# Reading an antibody interface with a bacterial HIT domain protein

The target, a bacterial HIT domain-containing protein: MPYQYDDQNIFAKILRGEIPNQTVLETEHTLAFRDIAPKAPEHILVIPKGPYVALDHFCAEASDAEIVDFHRAVAEICKMIGAGPGDGGDGFRGITNAGENGVQEVPHYHLHILAGRPLGPMLLMR

The starting antibody Fv: VH: QVQLQQSGPRLVRPSQTLSLTCAISGDSISKNFAYWSWIRQSPSRGLEWLGRTLYDGEFYNKYAVSVESRITVNPDTSRNQFTLQLNSVTPEDTALYYCARLPLISAPSDDSFYWGQGTLVTVSS VL: QSALTQPASVSGSPGQSITISCTGTSSDGRRLNFVHWYQQHPDKAPKVLLYEVSKRASGVSSRFSGSKSGNTASLTISGLQAEDQADYHCQSFRSRSRLVFGGGTKLTVL

Co-folded model of the target and the binder:
Amino acid sequence: MPYQYDDQNIFAKILRGEIPNQTVLETEHTLAFRDIAPKAPEHILVIPKGPYVALDHFCAEASDAEIVDFHRAVAEICKMIGAGPGDGGDGFRGITNAGENGVQEVPHYHLHILAGRPLGPMLLMR
Amino acid sequence: QVQLQQSGPRLVRPSQTLSLTCAISGDSISKNFAYWSWIRQSPSRGLEWLGRTLYDGEFYNKYAVSVESRITVNPDTSRNQFTLQLNSVTPEDTALYYCARLPLISAPSDDSFYWGQGTLVTVSS
Amino acid sequence: QSALTQPASVSGSPGQSITISCTGTSSDGRRLNFVHWYQQHPDKAPKVLLYEVSKRASGVSSRFSGSKSGNTASLTISGLQAEDQADYHCQSFRSRSRLVFGGGTKLTVL
């Protein structure tokens, strides 16, 4: 089934200004804000302003301008919080979830940037 | 209301260890993301951040490069406090010492800033 | 040596506007989006005045405003009053979650 964007999700409401957010950076095509329930000392969500459901949808359907803008925003965020190893930081983890197995809770593409402590193994040990 | 209450000796001899305690009321050292910090102030150097501890499942410490070989910040969840330990002090460590609850980098709020009352520590023979 | 440079002193007369600068290195300029300003009266702990460049803390007069351009954050006090005489400190961050303070500015109201 092709992706169908539901514009009643919470990130769509944030983009329309219906719900407040703690903005970290806003560009022409991208909004970045702090996660309301952070899982790390720095926990920033980076979203495209366009109606894309998941990473693969964004990569397949977004314009070149949107894709470039998004990744430039990611670079700026990492420099702003000093997490990038190339800027002398201790590192970060970027996570995006898609679909049921990815446990995607908001059907609007978003990248988590997590930093500020050691983040543990990629997946939990059982 | 969050309050930070400092205690500890005000006179320390050279080569000894400076030790100060910051007791927290109205908040928990282990429940909120915050930089539980130690800062000192002197006429020659102004405000100088020394280090902090941060809780996220366990405690993570960061220290200023200038003191990192001599400093330890010790959180104590059972007493809801954190201590500064600065080893091998010299007269250059004479300063007014503050503890503070300071916000994380990307998301401060009005309710993220609290300072203790300050403790003047003199390092002298 | 502080990585954030402030003028050592600034003076003004009641009713005037004054500006206190806080300049970072080019490598630290991006982190000035998170600059905080503290006011410190004699014998008192610093008290937050502005956070994240321009957001006023509760109870802070609209006479205090903040801005950032490039590697410089600025605190502006309009309608200067005698009670504004204090030390002013900027604070931002370095890599690895380290905090950094400016050298401080003593404001004298003439």

HC and LC mark the antibody's heavy and light chains, and residues without either label belong to the target. Numbering runs sequentially along each chain. All structures and binding effects here come from evaluating computer-modelled interfaces, and none is measured.

In the starting model, the heavy chain covers the target's Pro38 to Pro41 loop, the strand residues Arg34 and Glu42, and Arg117 and Pro118. The light chain meets the helix carrying Met80 and Ile81 and the loop around Asp90. Each variant is built on, and compared with, the best design so far: the incumbent.

## Contacts across both chains

Does HC I105F + LC S95G make a better or a worse binder?

Result: A much worse one, by prediction. HC Ile105 rests against Ile81 and hydrogen-bonds to Glu42 through its backbone, while LC Ser95 only grazes the loop around Gly88. The variant has no reliable pose. Phenylalanine may be too bulky, but either substitution could be responsible.

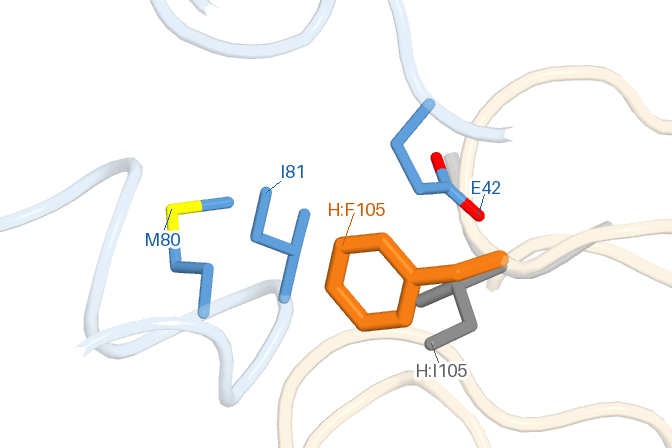
HC I105F overlaid on the incumbent's pose near Glu42, Met80 and Ile81, with the old side chain gray, the new one orange and target residues blue. Throughout, dashed lines are the polar contacts of just the one model drawn; the description keeps to bonds found in a majority of the models.

What is the expected affinity change for HC F33I + HC Y60K?

Result: A large decrease. HC Phe33 lies against Pro38, Ala40 and Pro41, and HC Tyr60 against Arg117 and Pro118. With both rings replaced, the model cannot place the antibody confidently. Lysine may be repelled by Arg117, though its effect is not isolated.

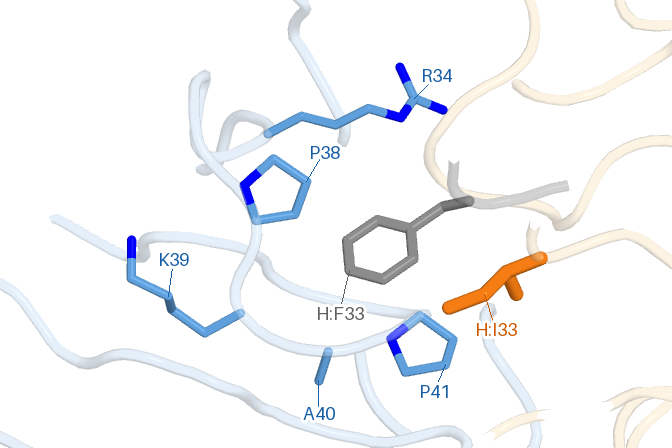
HC F33I beside Pro38, Ala40 and Pro41.

After LC R30N + LC S95Y, how well is the antibody predicted to bind?

Result: Probably far less well. LC Arg30 lies along Lys79 and Met80 and forms a salt bridge with Glu76. Asparagine cannot supply that charge, and tyrosine may crowd the loop facing LC Ser95. No dependable structure emerges to distinguish these possibilities.

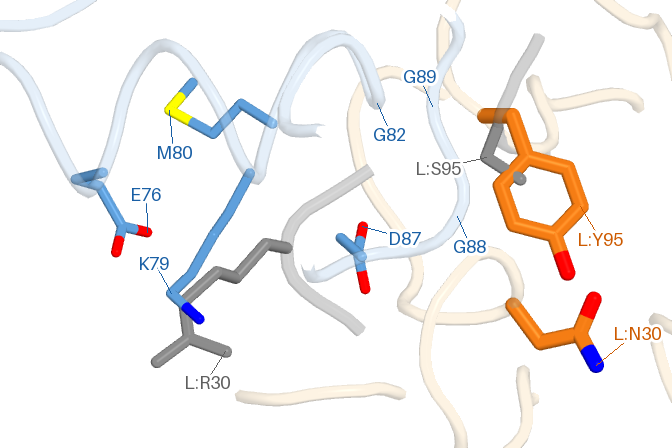
LC R30N + LC S95Y overlaid on the incumbent's pose near Glu76, Met80 and Gly88.

Is HC L104Q predicted to strengthen or weaken binding?

Result: To weaken it greatly. HC Leu104 presses on Pro41, and the glutamine variant finds no convincing pose. A longer, flexible side chain with a polar tip may fit poorly against the proline ring.

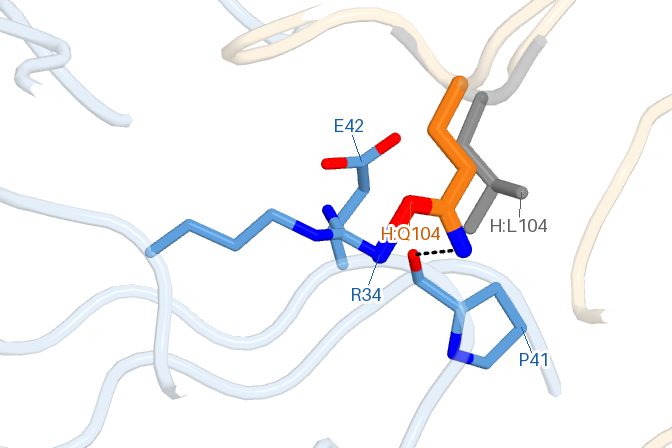
HC L104Q beside Arg34, Pro41 and Glu42.

What affinity change is expected from LC S95R?

Result: A steep drop. LC Ser95 skims Gly82 and Asp87 to Gly89, yet arginine alone leaves the binding mode uncertain. Despite the nearby negative charge, there may be too little room for a long side chain.

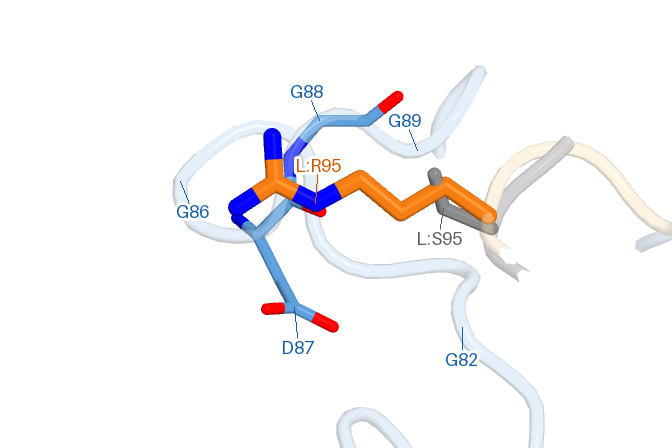
LC S95R overlaid on the incumbent's pose near Gly82, Asp87 and Gly88.

## CDR-H3 and its neighbours

How well does the modelled antibody bind after HC P108A?

Result: Probably better than before. HC Pro108 only brushes Gln22, whereas HC Ala108 makes a backbone hydrogen bond to it. Replacing proline frees a backbone NH and relaxes the loop's geometry, either of which may help. This variant becomes the incumbent.

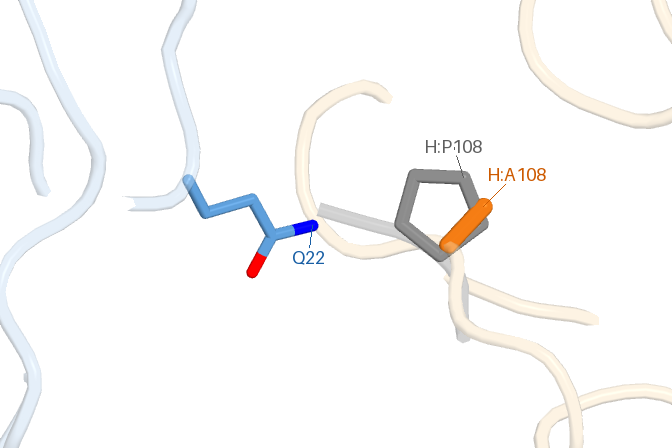
HC P108A beside Gln22.

Does HC S106E + LC S95L improve or impair predicted binding?

Result: It impairs it severely. HC Ser106 hydrogen-bonds to Arg34 and Glu42, and the variant yields no trustworthy complex. Glutamate could repel Glu42, while leucine enlarges a light-chain position where arginine has already fared badly.

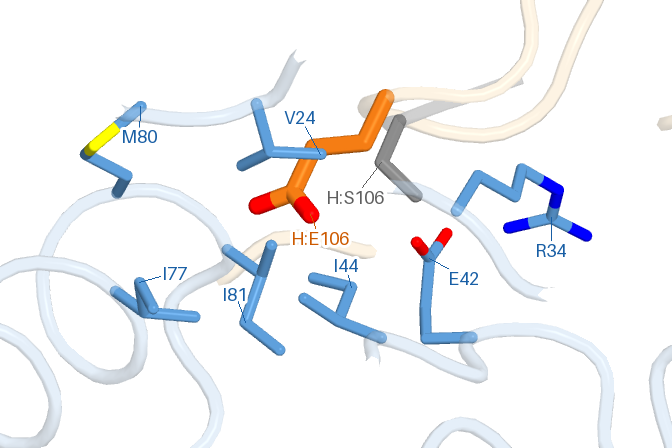
HC S106E overlaid on the incumbent's pose near Arg34, Glu42 and Ile44.

How is affinity expected to change with HC Y60D + HC I105A?

Result: It falls sharply. Aspartate removes the ring lying against Arg117 and Pro118, and alanine trims the side chain touching Glu42 and Ile81. No reliable pose remains, plausibly because packing is lost at one or both sites.

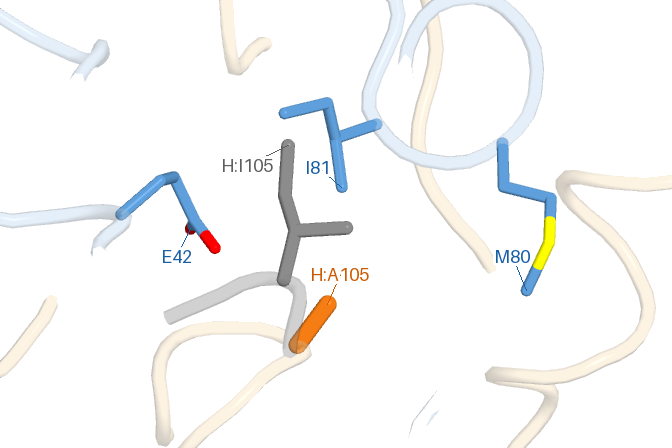
HC I105A overlaid on the incumbent's pose near Glu42, Met80 and Ile81.

After HC L104T, how well is the antibody expected to bind?

Result: Probably better. Threonine keeps leucine's contact with Pro41 and adds a hydrogen bond to that residue's backbone. HC Ala107 gains a backbone hydrogen bond to Arg34, while the bonds from HC Ser106 to Arg34 and HC Ala108 to Gln22 disappear. Given glutamine's result, a polar group seems useful here when held on a short side chain. The substitution is carried forward with HC P108A.

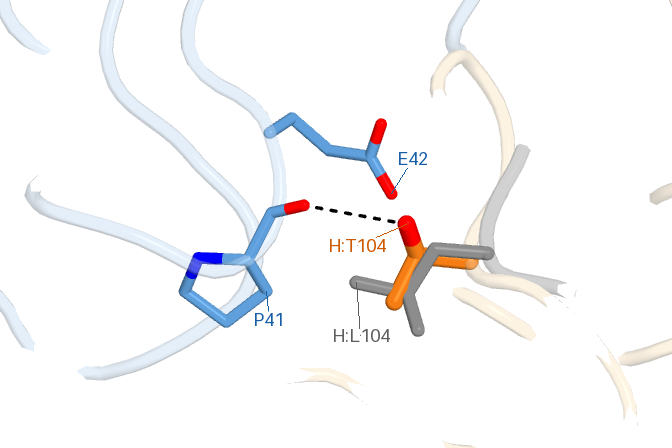
HC L104T beside Pro41 and Glu42.

## The aromatic contacts of CDR-L1 and CDR-H2

Does LC F34M give a better or a worse binder?

Result: A worse one, as computed. LC Phe34 covers Met80 and Ile81, but methionine reaches only Met80. Among other shifts, HC Ala107 loses its hold on Arg34 and LC Glu52 gains a salt bridge to it, with the like-charged LC Lys55 now close by. A broad ring seems to suit the hydrophobic helix patch better than a flexible chain.

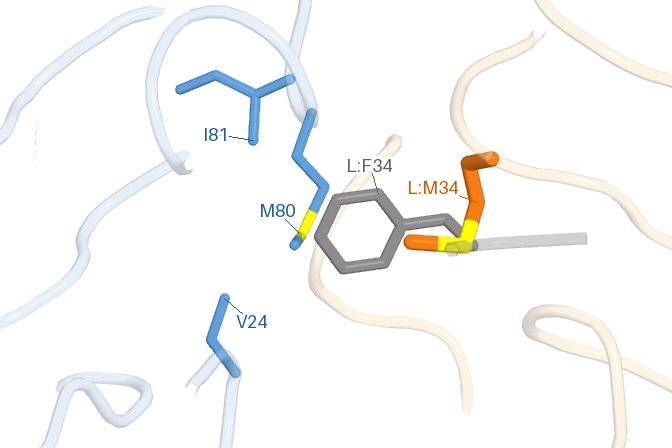
LC F34M beside Val24, Met80 and Ile81.

What is the expected effect of HC Y60G on affinity?

Result: A large decrease. Glycine removes the side chain resting on Arg117 and Pro118, and the model no longer settles on a pose. This single substitution suggests that the tyrosine's packing matters in its own right.

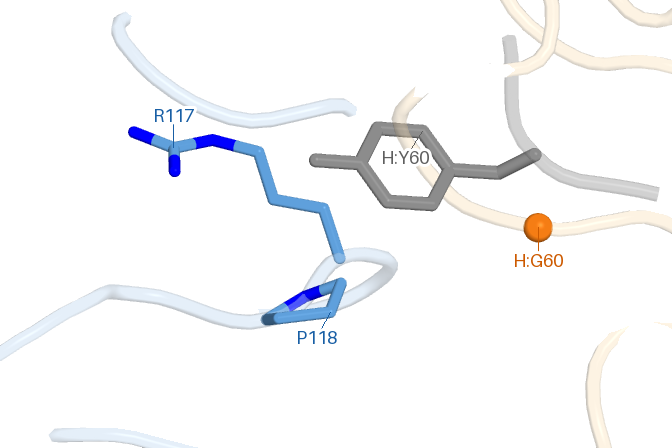
HC Y60G beside Arg117 and Pro118.

## Around Arg34 and Glu76

With HC A107E, how well is the antibody predicted to bind?

Result: Probably less well. Glutamate retains alanine's packing and backbone hydrogen bond with Arg34 and adds a salt bridge to it. Further contacts appear elsewhere, so the contacts do not explain the decline.

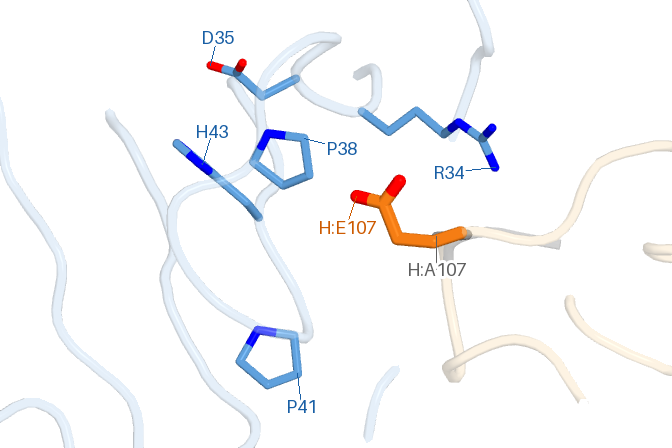
HC A107E beside Arg34, Asp35 and His43.

Does HC A108E help or hurt modelled binding?

Result: It hurts badly. HC Ala108 now sits at the fringe of Gln22 and Arg34, and the glutamate variant cannot be placed with confidence. The loop may not accommodate extra bulk or charge here, even near an arginine.

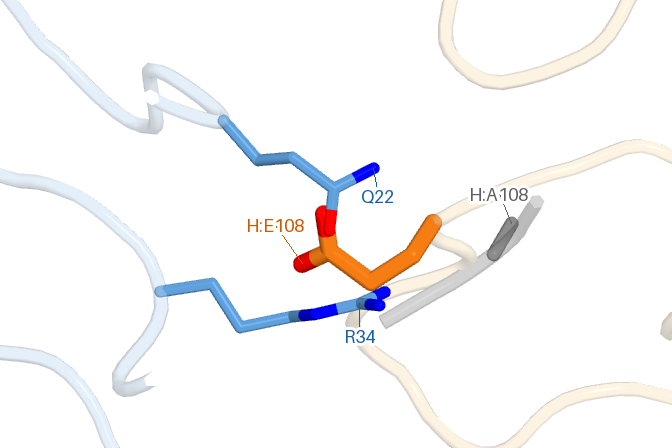
HC A108E overlaid on the incumbent's pose near Gln22 and Arg34.

What affinity change is predicted for LC R30G?

Result: None to speak of, so the incumbent stays. Glycine gives up the Glu76 salt bridge and nearly all of arginine's contact with the helix, suggesting that these add little overall. That points toward LC S95Y as the likelier problem in its earlier pairing with LC R30N.

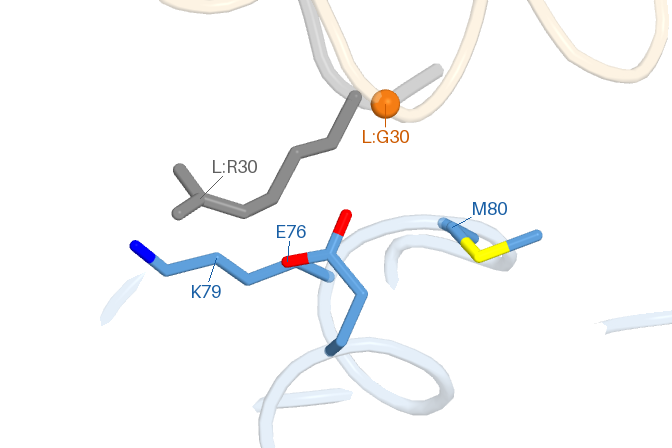
LC R30G beside Glu76, Lys79 and Met80.

After HC F33L + HC A107R, how well is the antibody expected to bind?

Result: Probably better than before. HC Leu33 keeps the contacts with Pro38 and Pro41 but loses Ala40. HC Arg107 still lies against Arg34, though without alanine's backbone bond, and now reaches Pro38 and hydrogen-bonds to the backbones of Asp35 and His43. HC Thr104 gains a hydrogen bond to Glu42, and the backbones of HC Ser106 and HC Ala108 bond to Arg34.

Arginine can donate hydrogen bonds to backbone carbonyls, which glutamate's carboxylate cannot. That may explain the contrast at this position, but neither substitution can be credited alone. Both are kept.

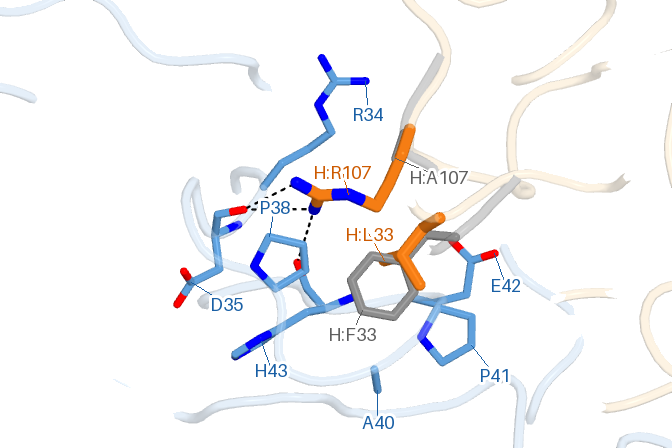
HC F33L + HC A107R beside Arg34, Asp35, Pro38, Pro41 and His43.

## The whole interface

The best design overall carries HC F33L + HC L104T + HC A107R + HC P108A and is predicted to bind far better than the start.

Its sequence: VH: QVQLQQSGPRLVRPSQTLSLTCAISGDSISKNLAYWSWIRQSPSRGLEWLGRTLYDGEFYNKYAVSVESRITVNPDTSRNQFTLQLNSVTPEDTALYYCARLPTISRASDDSFYWGQGTLVTVSS VL: QSALTQPASVSGSPGQSITISCTGTSSDGRRLNFVHWYQQHPDKAPKVLLYEVSKRASGVSSRFSGSKSGNTASLTISGLQAEDQADYHCQSFRSRSRLVFGGGTKLTVL

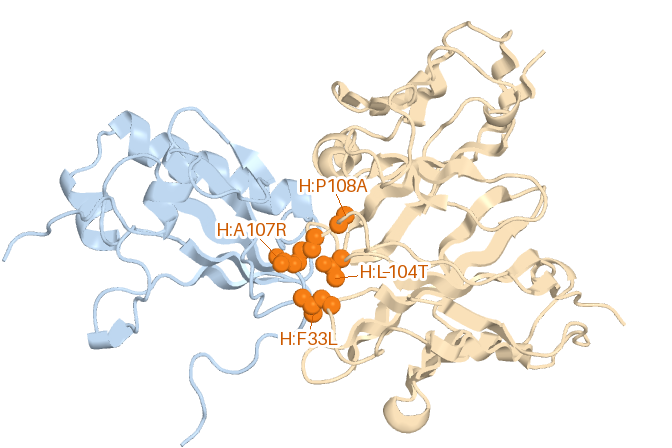
The final complex, with the target pale blue, the antibody pale orange and the side chains that differ from the start as orange spheres.

The predictions favor a CDR-H3 that hydrogen-bonds closely to Arg34, Glu42 and the nearby target backbone. That means a short polar HC Thr104, a small HC Ala108 and, at least alongside HC Leu33, the long hydrogen-bond donor HC Arg107. Hydrophobic HC Ile105 and small polar HC Ser106 look worth keeping, although each is changed only in a paired variant.

Around that loop, the models prefer aromatic rings: HC Tyr60 against Arg117 and Pro118, and LC Phe34 against Met80 and Ile81. The LC Arg30 salt bridge appears dispensable. The predictions argue against bulk at LC position 95, glutamine at HC position 104 and glutamate at HC positions 107 and 108, however inviting the charge of Arg34 looks.